User: A glycine, the one amino acid without a side chain, sits just past a helix in the bacterial XisI protein, in a loop facing this nanobody.

XisI target: MDKLDHYRTCIQKIIQKYGKRSSTNRDAEIQIISDTKNDHYQVLKVGWKKDKRIHSCFIHIDIKNDKIWIQHNGTEARIASELIEFGIPKQDIVLAFYPPYKRKYTDYATS

Starting nanobody: EVQLVESGGGVVQPGGSLRLSCVASRIIPRINNMAWYRQTPGNQRDWLATITKKLNTFYADSVKGRFTVSRDNAKNTVYLQMNSLRPEDTALYYCRDNNTGYWGQGTLVTVSS

Predicted structure:
């Protein structure tokens, strides 16, 4: 599937870029999860600050039904805009961090 | 109303070349990121190539090195130069505006010995 292989490449570039930017935190490790078989992609922050457990997901992107689903974006990055710059059509991007009924007010796909 | 019109299809021998054009109508006053697809009967449309407004290009592995996408913004037109054509390139070729989602009607390419 040439289209989806392109999407996978674009997503991997995004998570690698933001994983590298975040790797300077002394209290936490950055873990990049790239499952190209099931199309689940995540950037996690894992660590300890004194007695507080650090365990959070900054980025969660899936490929589902031939579209890119941005499930979570806890960064300042405009991930959807970066996907557009890679030539991915708006109709193949879902802002999944919005509830389904709000997605119709965006220029992106609703599902 | 027709928003995108492909042309340049035809019959060509293996190893030959064709240049496809896609002209956007006035309803798309400036083309955005533009893509080419092809379709054989009974199958989904396969993505081939994309060119962005910034002139970045992306290609499917099946056509990389043989096909070249380009654009002429003054003419509101995108092109697909197809070289080293093979019988498996026989298909109906479509262009698409990635911002609006509009498709053209398609232009037929037949590569036959």
């Amino acid at each position: 599937m040439d289209k989806l292989d392109h999407y996978r490449t674009c997503i991997q570039k995004i998570i690698q870029k933001y994983g590298k930017r975040s790797s300077t935190n002394r209290d936490a490790e950055i873990q990049i999860i790239s499952d190209t078989k099931n199309d689940h992609y995540q950037v996690l922050k894992v660590g300890w600050k004194k007695d507080k457990r650090i365990h959070s997901c900054f980025i969660h992107i899936d490929i589902k039904n031939d579209k890119i689903w941005i499930q979570h974006n806890g960064t300042e990055a405009r991930i959807a805009s970066e996907l557009i710059e890679f030539g991915i059509p708006k109709q193949d991007i879902v802002l999944a961090f919005y509830p389904p009924y709000k997605r119709k007010y965006t220029d992106y796909a609703t599902s | 109303e027709v928003q995108l019109v492909e042309s340049g299809g035809g019959v060509v021998q293996p190893g030959g070349s064709l240049r496809l054009s896609c002209v956007a109508s006035r309803i798309i006053p400036r083309i955005n990121n533009m893509a080419w697809y092809r379709q054989t009967p009974g199958n989904q449309r396969d993505w081939l190539a994309t060119i962005t407004k910034k002139l970045n290009t992306f290609y499917a592995d099946s056509v990389k090195g043989r096909f070249t996408v380009s654009r002429d913004n003054a003419k509101n037109t995108v092109y697909l130069q197809m070289n080293s054509l093979r019988p498996e390139d026989t298909a109906l070729y479509y262009c698409r505006d990635n911002n609006t989602g509009y498709w053209g009607q398609g232009t037929l390419v037949t590569v036959s010995s």

How do they meet?

Advisor: All structures and binding effects here are computed, not measured. Numbering runs sequentially along each chain, without an antibody scheme. The nanobody's CDR loops cover the target's helical I84, E85 and F86 and the loop from G87 to Q91. Its framework meets the target's D2, K3 and H6, while F58 of its CDR2 lies against the target's H6 and F86. Each variant is compared with the reference, the best design so far.

User: Does N98G, in CDR3, give better predicted affinity than the reference has?

Advisor: No, far poorer. The binder's N98 hydrogen-bonds to the backbone of the target's G87, rests against P89, and makes a backbone hydrogen bond to Q91. With glycine, the complex cannot be modelled confidently. Losing the side chain probably removes an anchor and loosens the loop.

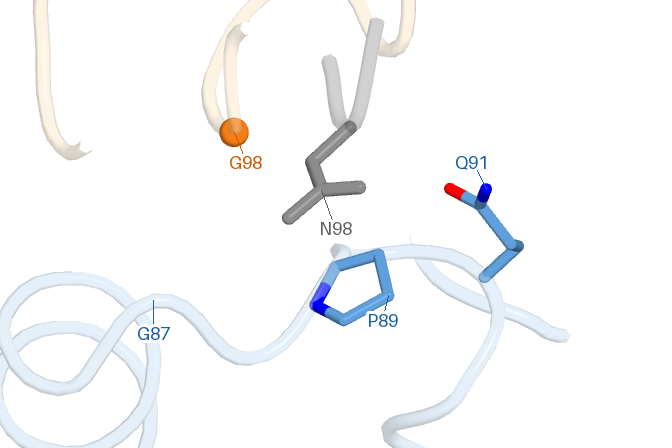
N98G by the target's G87, P89 and Q91, with the old side chain gray, the new orange and target residues blue. Throughout, dashed lines are the polar contacts of just the one model drawn; the text counts only contacts that most of the models share.

User: After N98A and T100D, both in CDR3, does the binder bind more or less avidly?

Advisor: Much less avidly, the predictions suggest, and no reliable pose emerges. Alanine cannot make the side-chain hydrogen bond to the target's G87, and aspartate adds a charge where T100 only grazes the target's Q91. Either edit could contribute.

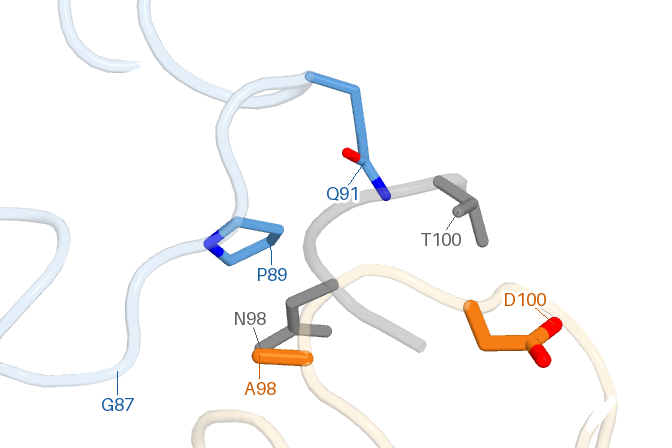
N98A and T100D by the target's G87, P89 and Q91.

User: How does R96K, in CDR3, change affinity?

Advisor: It probably leaves predicted affinity about unchanged. The binder's R96 only brushes the target's P89 and Q91, whereas lysine hydrogen-bonds to Q91. The positive charge is preserved, and the new bond brings no evident gain, perhaps because water competes for it. The reference keeps R96.

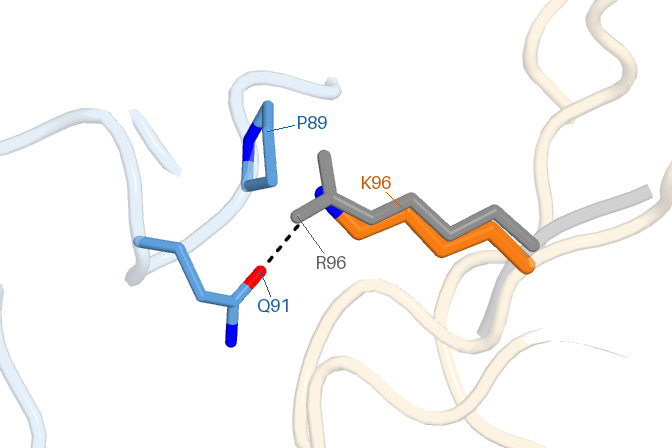
R96K by the target's P89 and Q91.

User: Does T52I, in CDR2, improve on the reference's affinity?

Advisor: No, predicted affinity is far poorer. The binder's T52 hardly reaches the target's E85 and G87, yet with isoleucine no dependable pose is found. Such faint contacts don't explain the loss. The added bulk or missing hydroxyl might disturb CDR2.

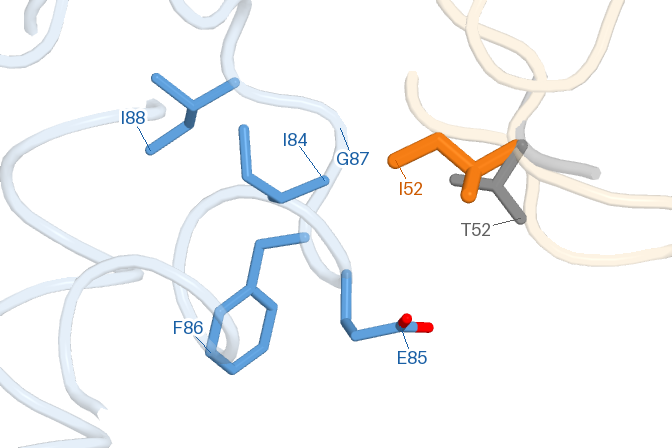
T52I laid onto the reference pose, by the target's I84 through I88.

User: With F58V in CDR2 and N99F in CDR3, is binding more or less avid?

Advisor: Far less avid, by prediction, with the binder's placement uncertain. Valine removes the ring lying against the target's H6 and F86. Phenylalanine replaces N99, which hydrogen-bonds to the target's K90 and, through backbone, to Q91. This variant cannot separate the two effects.

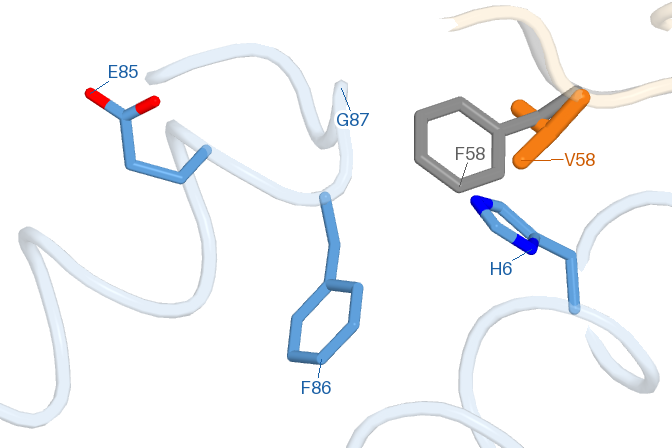
F58V laid onto the reference pose, by the target's H6, E85, F86 and G87.

User: What does N98H do to affinity?

Advisor: It is predicted to lower it sharply, leaving no convincing pose. Histidine can form hydrogen bonds, but its ring is larger than asparagine's amide and holds its polar atoms differently. It probably cannot meet the target's G87 backbone while fitting beside P89.

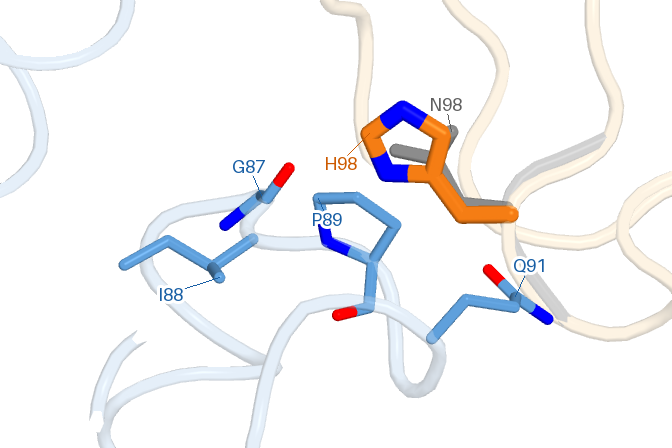
N98H laid onto the reference pose, by the target's G87, I88, P89 and Q91.

User: Does N98L give better affinity than the reference has?

Advisor: No, the computed result is far poorer, without a trustworthy pose. Leucine roughly matches asparagine's shape and could in principle lie against the target's P89, but it offers the G87 backbone no polar partner. Filling the space appears insufficient.

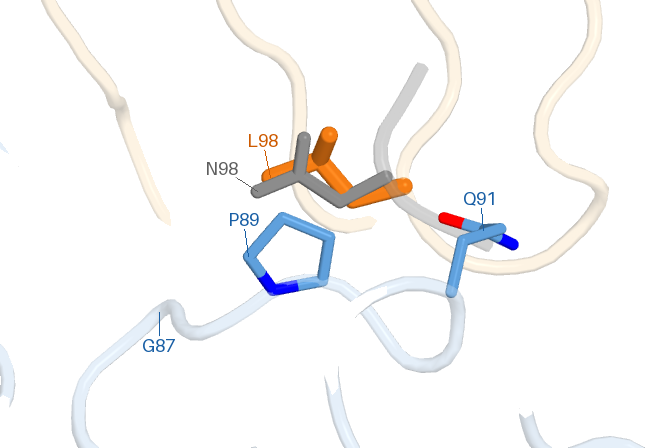
N98L by the target's G87, P89 and Q91.

User: After F58L, does the binder hold the target more or less avidly?

Advisor: Much less avidly, according to the model, which cannot place it with confidence. Leucine is hydrophobic but lacks the flat face that the binder's F58 presents to the target's H6 and F86. Since this edit comes alone, it suggests that those two rings prefer an aromatic partner.

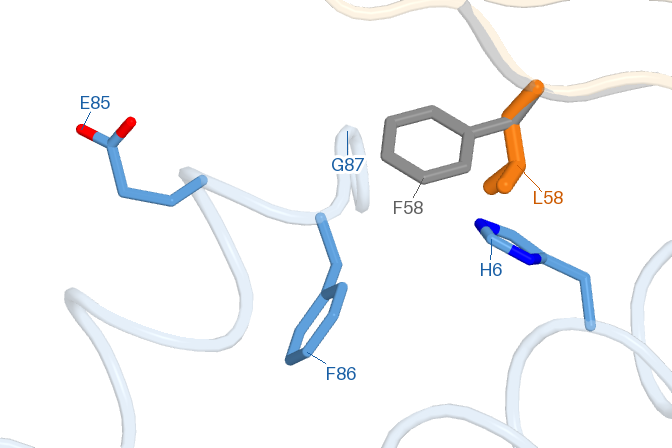
F58L laid onto the reference pose, by the target's H6, E85, F86 and G87.

User: How does N99T change affinity?

Advisor: It probably lowers it, as predicted. The backbone hydrogen bond to the target's Q91 survives, but the bond to K90 disappears. Threonine branches close to the backbone and may lack the reach to engage K90, and it adds nothing in exchange.

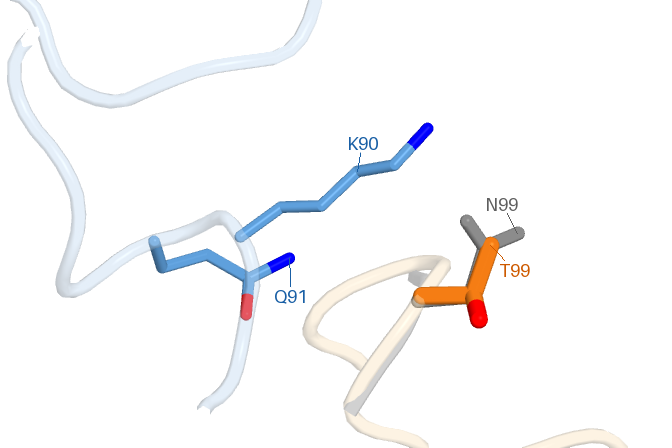
N99T by the target's K90 and Q91.

User: Do K54Q and F58N, both in CDR2, give better affinity?

Advisor: No, far poorer in the prediction, and the pose becomes unreliable. The binder's K54 lies against the target's E85 and forms a salt bridge that neutral glutamine cannot. Asparagine removes the ring facing the target's H6 and F86. Given F58L, that loss might suffice, so the salt bridge's worth remains unknown.

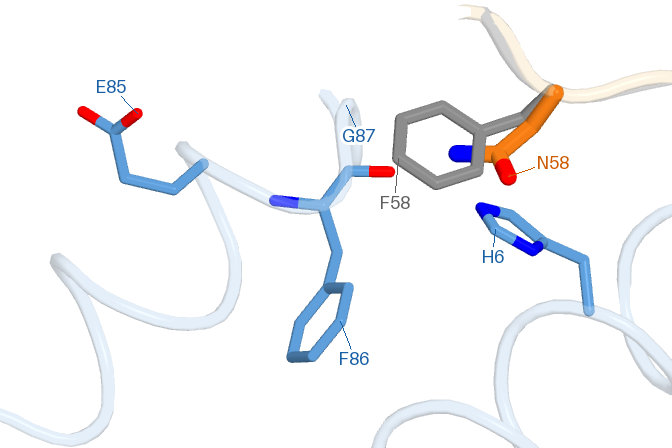
F58N laid onto the reference pose, by the target's H6, E85, F86 and G87.

User: After T50Q in CDR2 and G101Q in CDR3, is binding more or less avid?

Advisor: Far less avid, the model indicates, with no settled pose. The binder's T50 sits against the target's G87, where a longer glutamine may not fit. Its G101 just skims the target's Q91, but a side chain there could restrict the shape of CDR3. Neither explanation is isolated.

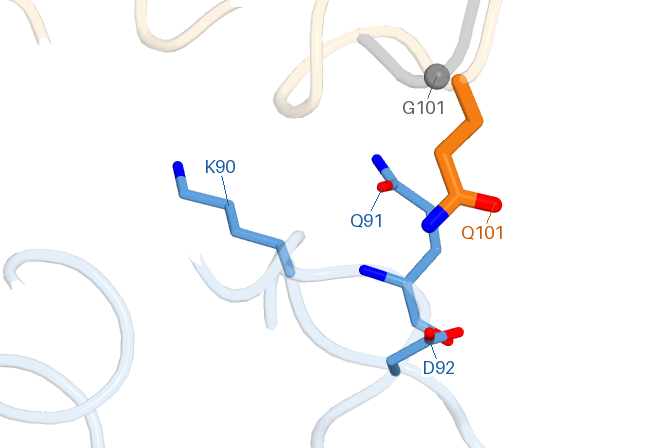
G101Q laid onto the reference pose, by the target's K90, Q91 and D92.

User: How does N99Y affect affinity?

Advisor: It is predicted to raise it, and this variant becomes the reference. Tyrosine gives up asparagine's hydrogen bonds to the target's K90 and Q91 and instead lies against I84 and K90. Its ring plausibly covers the isoleucine and the lysine's hydrocarbon stem, repaying the lost bonds as threonine could not.

Nearby, the binder's N33 in CDR1 now touches the target's G87, and its N98 loses the backbone hydrogen bond to Q91.

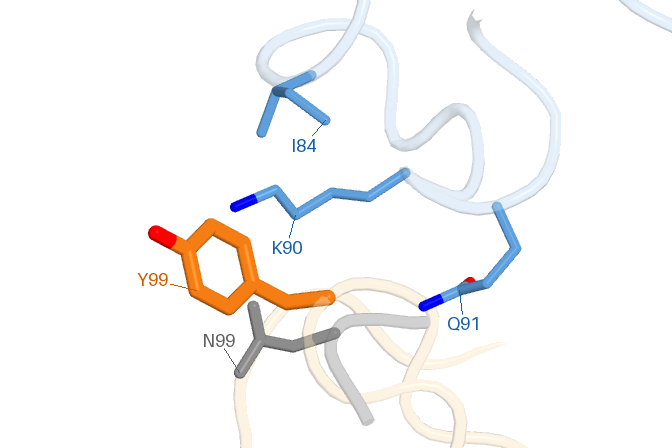
N99Y by the target's I84, K90 and Q91.

User: Does N98V give better affinity than this reference has?

Advisor: No, it is expected to be far poorer, and no credible pose remains. In the reference, the binder's N98 bonds to the target's G87 backbone, rests on P89, and pairs backbone to backbone with K90. Valine has no polar side-chain atoms for G87, and Y99 apparently cannot compensate.

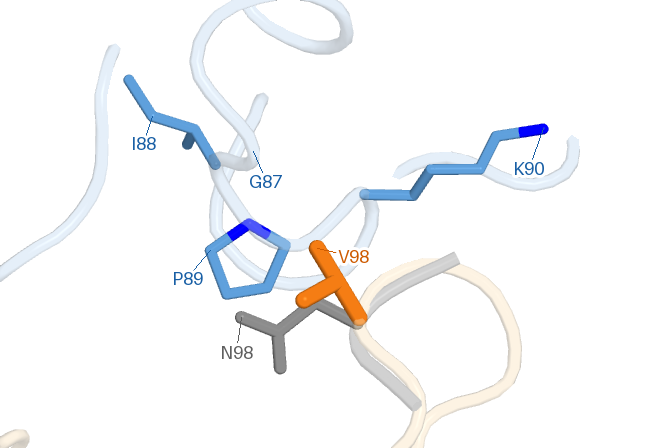
N98V laid onto the reference pose, by the target's G87, I88, P89 and K90.

User: With N98D and T100A, does the binder bind more or less avidly?

Advisor: Much less avidly, as computed, with the pose in doubt. Aspartate keeps asparagine's shape but is charged and cannot donate a hydrogen bond, a likely mismatch if its partner is the carbonyl of the target's G87. That fits the other edits at 98, although T100A, at the fringe of the target's Q91, may contribute.

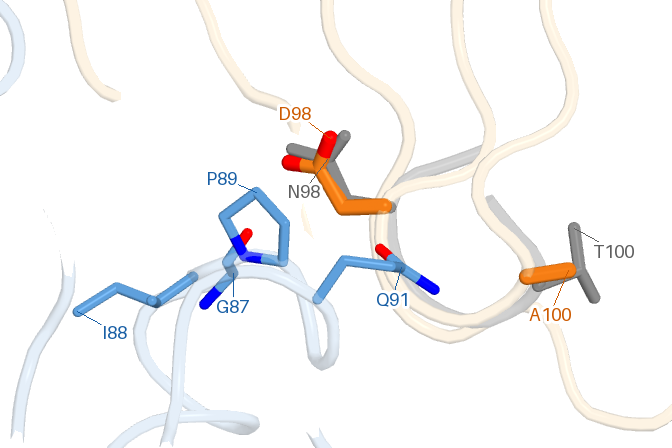
N98D and T100A by the target's G87, I88, P89 and Q91.

User: How do T50Q and R96T change affinity?

Advisor: The prediction is a steep drop, with no secure placement. Glutamine again may crowd the target's G87. Short, neutral threonine replaces the binder's R96, which in this reference hydrogen-bonds to the target's Q91. Both variants containing T50Q fare badly, which casts suspicion on it, but each carries another edit.

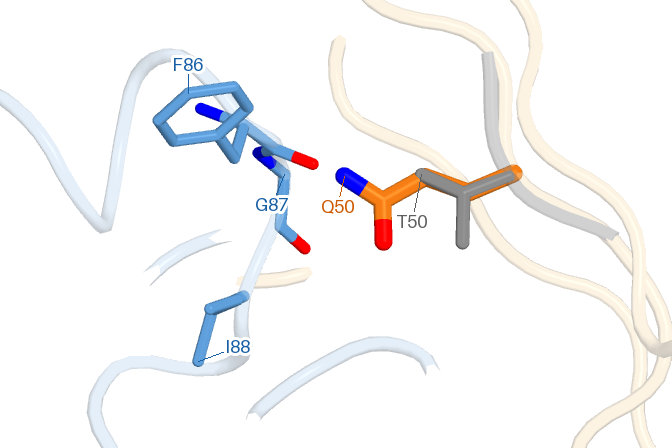
T50Q laid onto the reference pose, by the target's F86, G87 and I88.

User: Do F58Y and T100N give better affinity than the reference has?

Advisor: Yes, better predicted affinity, so both join N99Y in the reference. Tyrosine keeps an aromatic ring against the target's H6 and F86 while adding a hydroxyl. Asparagine, like the threonine before it, only grazes the target's Q91. These unchanged contacts don't explain the gain, and neither edit can take the credit alone.

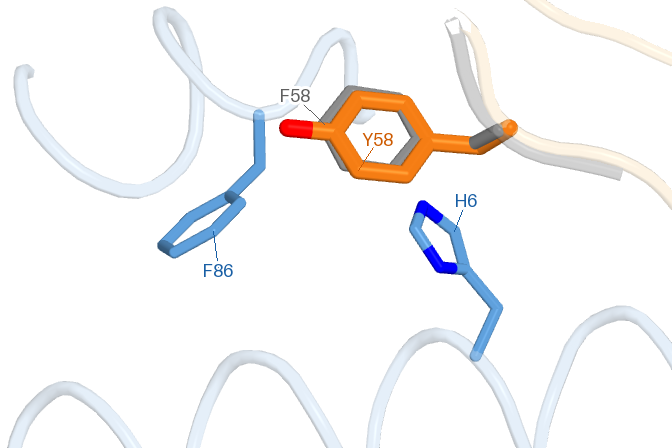
F58Y by the target's H6 and F86.

User: After T50S, is binding more or less avid?

Advisor: Less avid, by prediction, so T50 stays. Threonine rests on the target's G87, while serine makes no lasting contact with the target. Glycine has no side chain to reach back, so threonine's methyl group probably closes the gap.

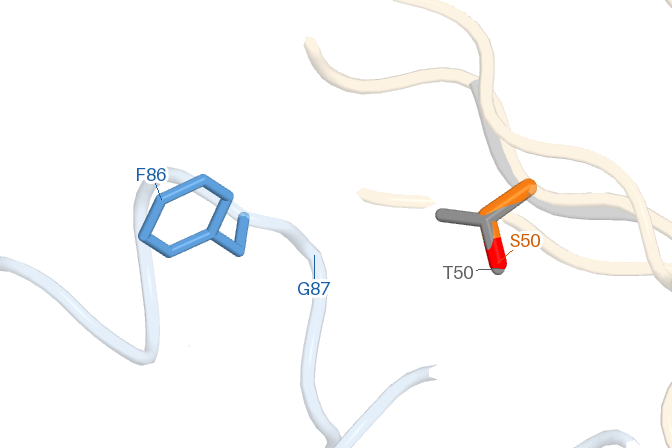
T50S by the target's F86 and G87.

User: Which design comes out best overall?

Advisor: The one carrying F58Y, N99Y and T100N. It is predicted to bind far better than the starting nanobody, with a confidently modelled interface.

Final nanobody: EVQLVESGGGVVQPGGSLRLSCVASRIIPRINNMAWYRQTPGNQRDWLATITKKLNTYYADSVKGRFTVSRDNAKNTVYLQMNSLRPEDTALYYCRDNYNGYWGQGTLVTVSS

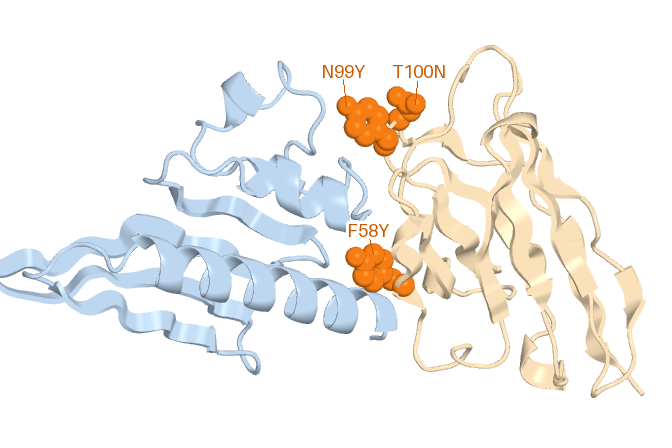
The final complex, with the target pale blue, the binder pale orange and side chains that differ from the start as orange spheres.

User: What does this target want from a binder?

Advisor: The predictions favor a close fit around the target's G87. That means asparagine at binder position 98, bonding to the G87 backbone and resting on P89, and threonine at 50, reaching the glycine itself. They also favor an aromatic ring at 58, against the target's H6 and F86, and tyrosine at 99, across its I84 and K90. At binder position 96, lysine does about as well as arginine in the starting background.

Other modelled contacts persist without being tested alone. The binder's N33 bonds to the target's I84 backbone, its K54 pairs with E85, its W47 covers D2, K3 and H6, and its A60 and S62 meet D2. The binder's D61 remains near that same D2, a possible repulsion left unexplored.

The predictions argue against replacing the binder's N98, removing the ring at 58, or using serine at 50, isoleucine at 52 or threonine at 99. Glutamine at 50 is also suspect, though it appears only alongside other edits.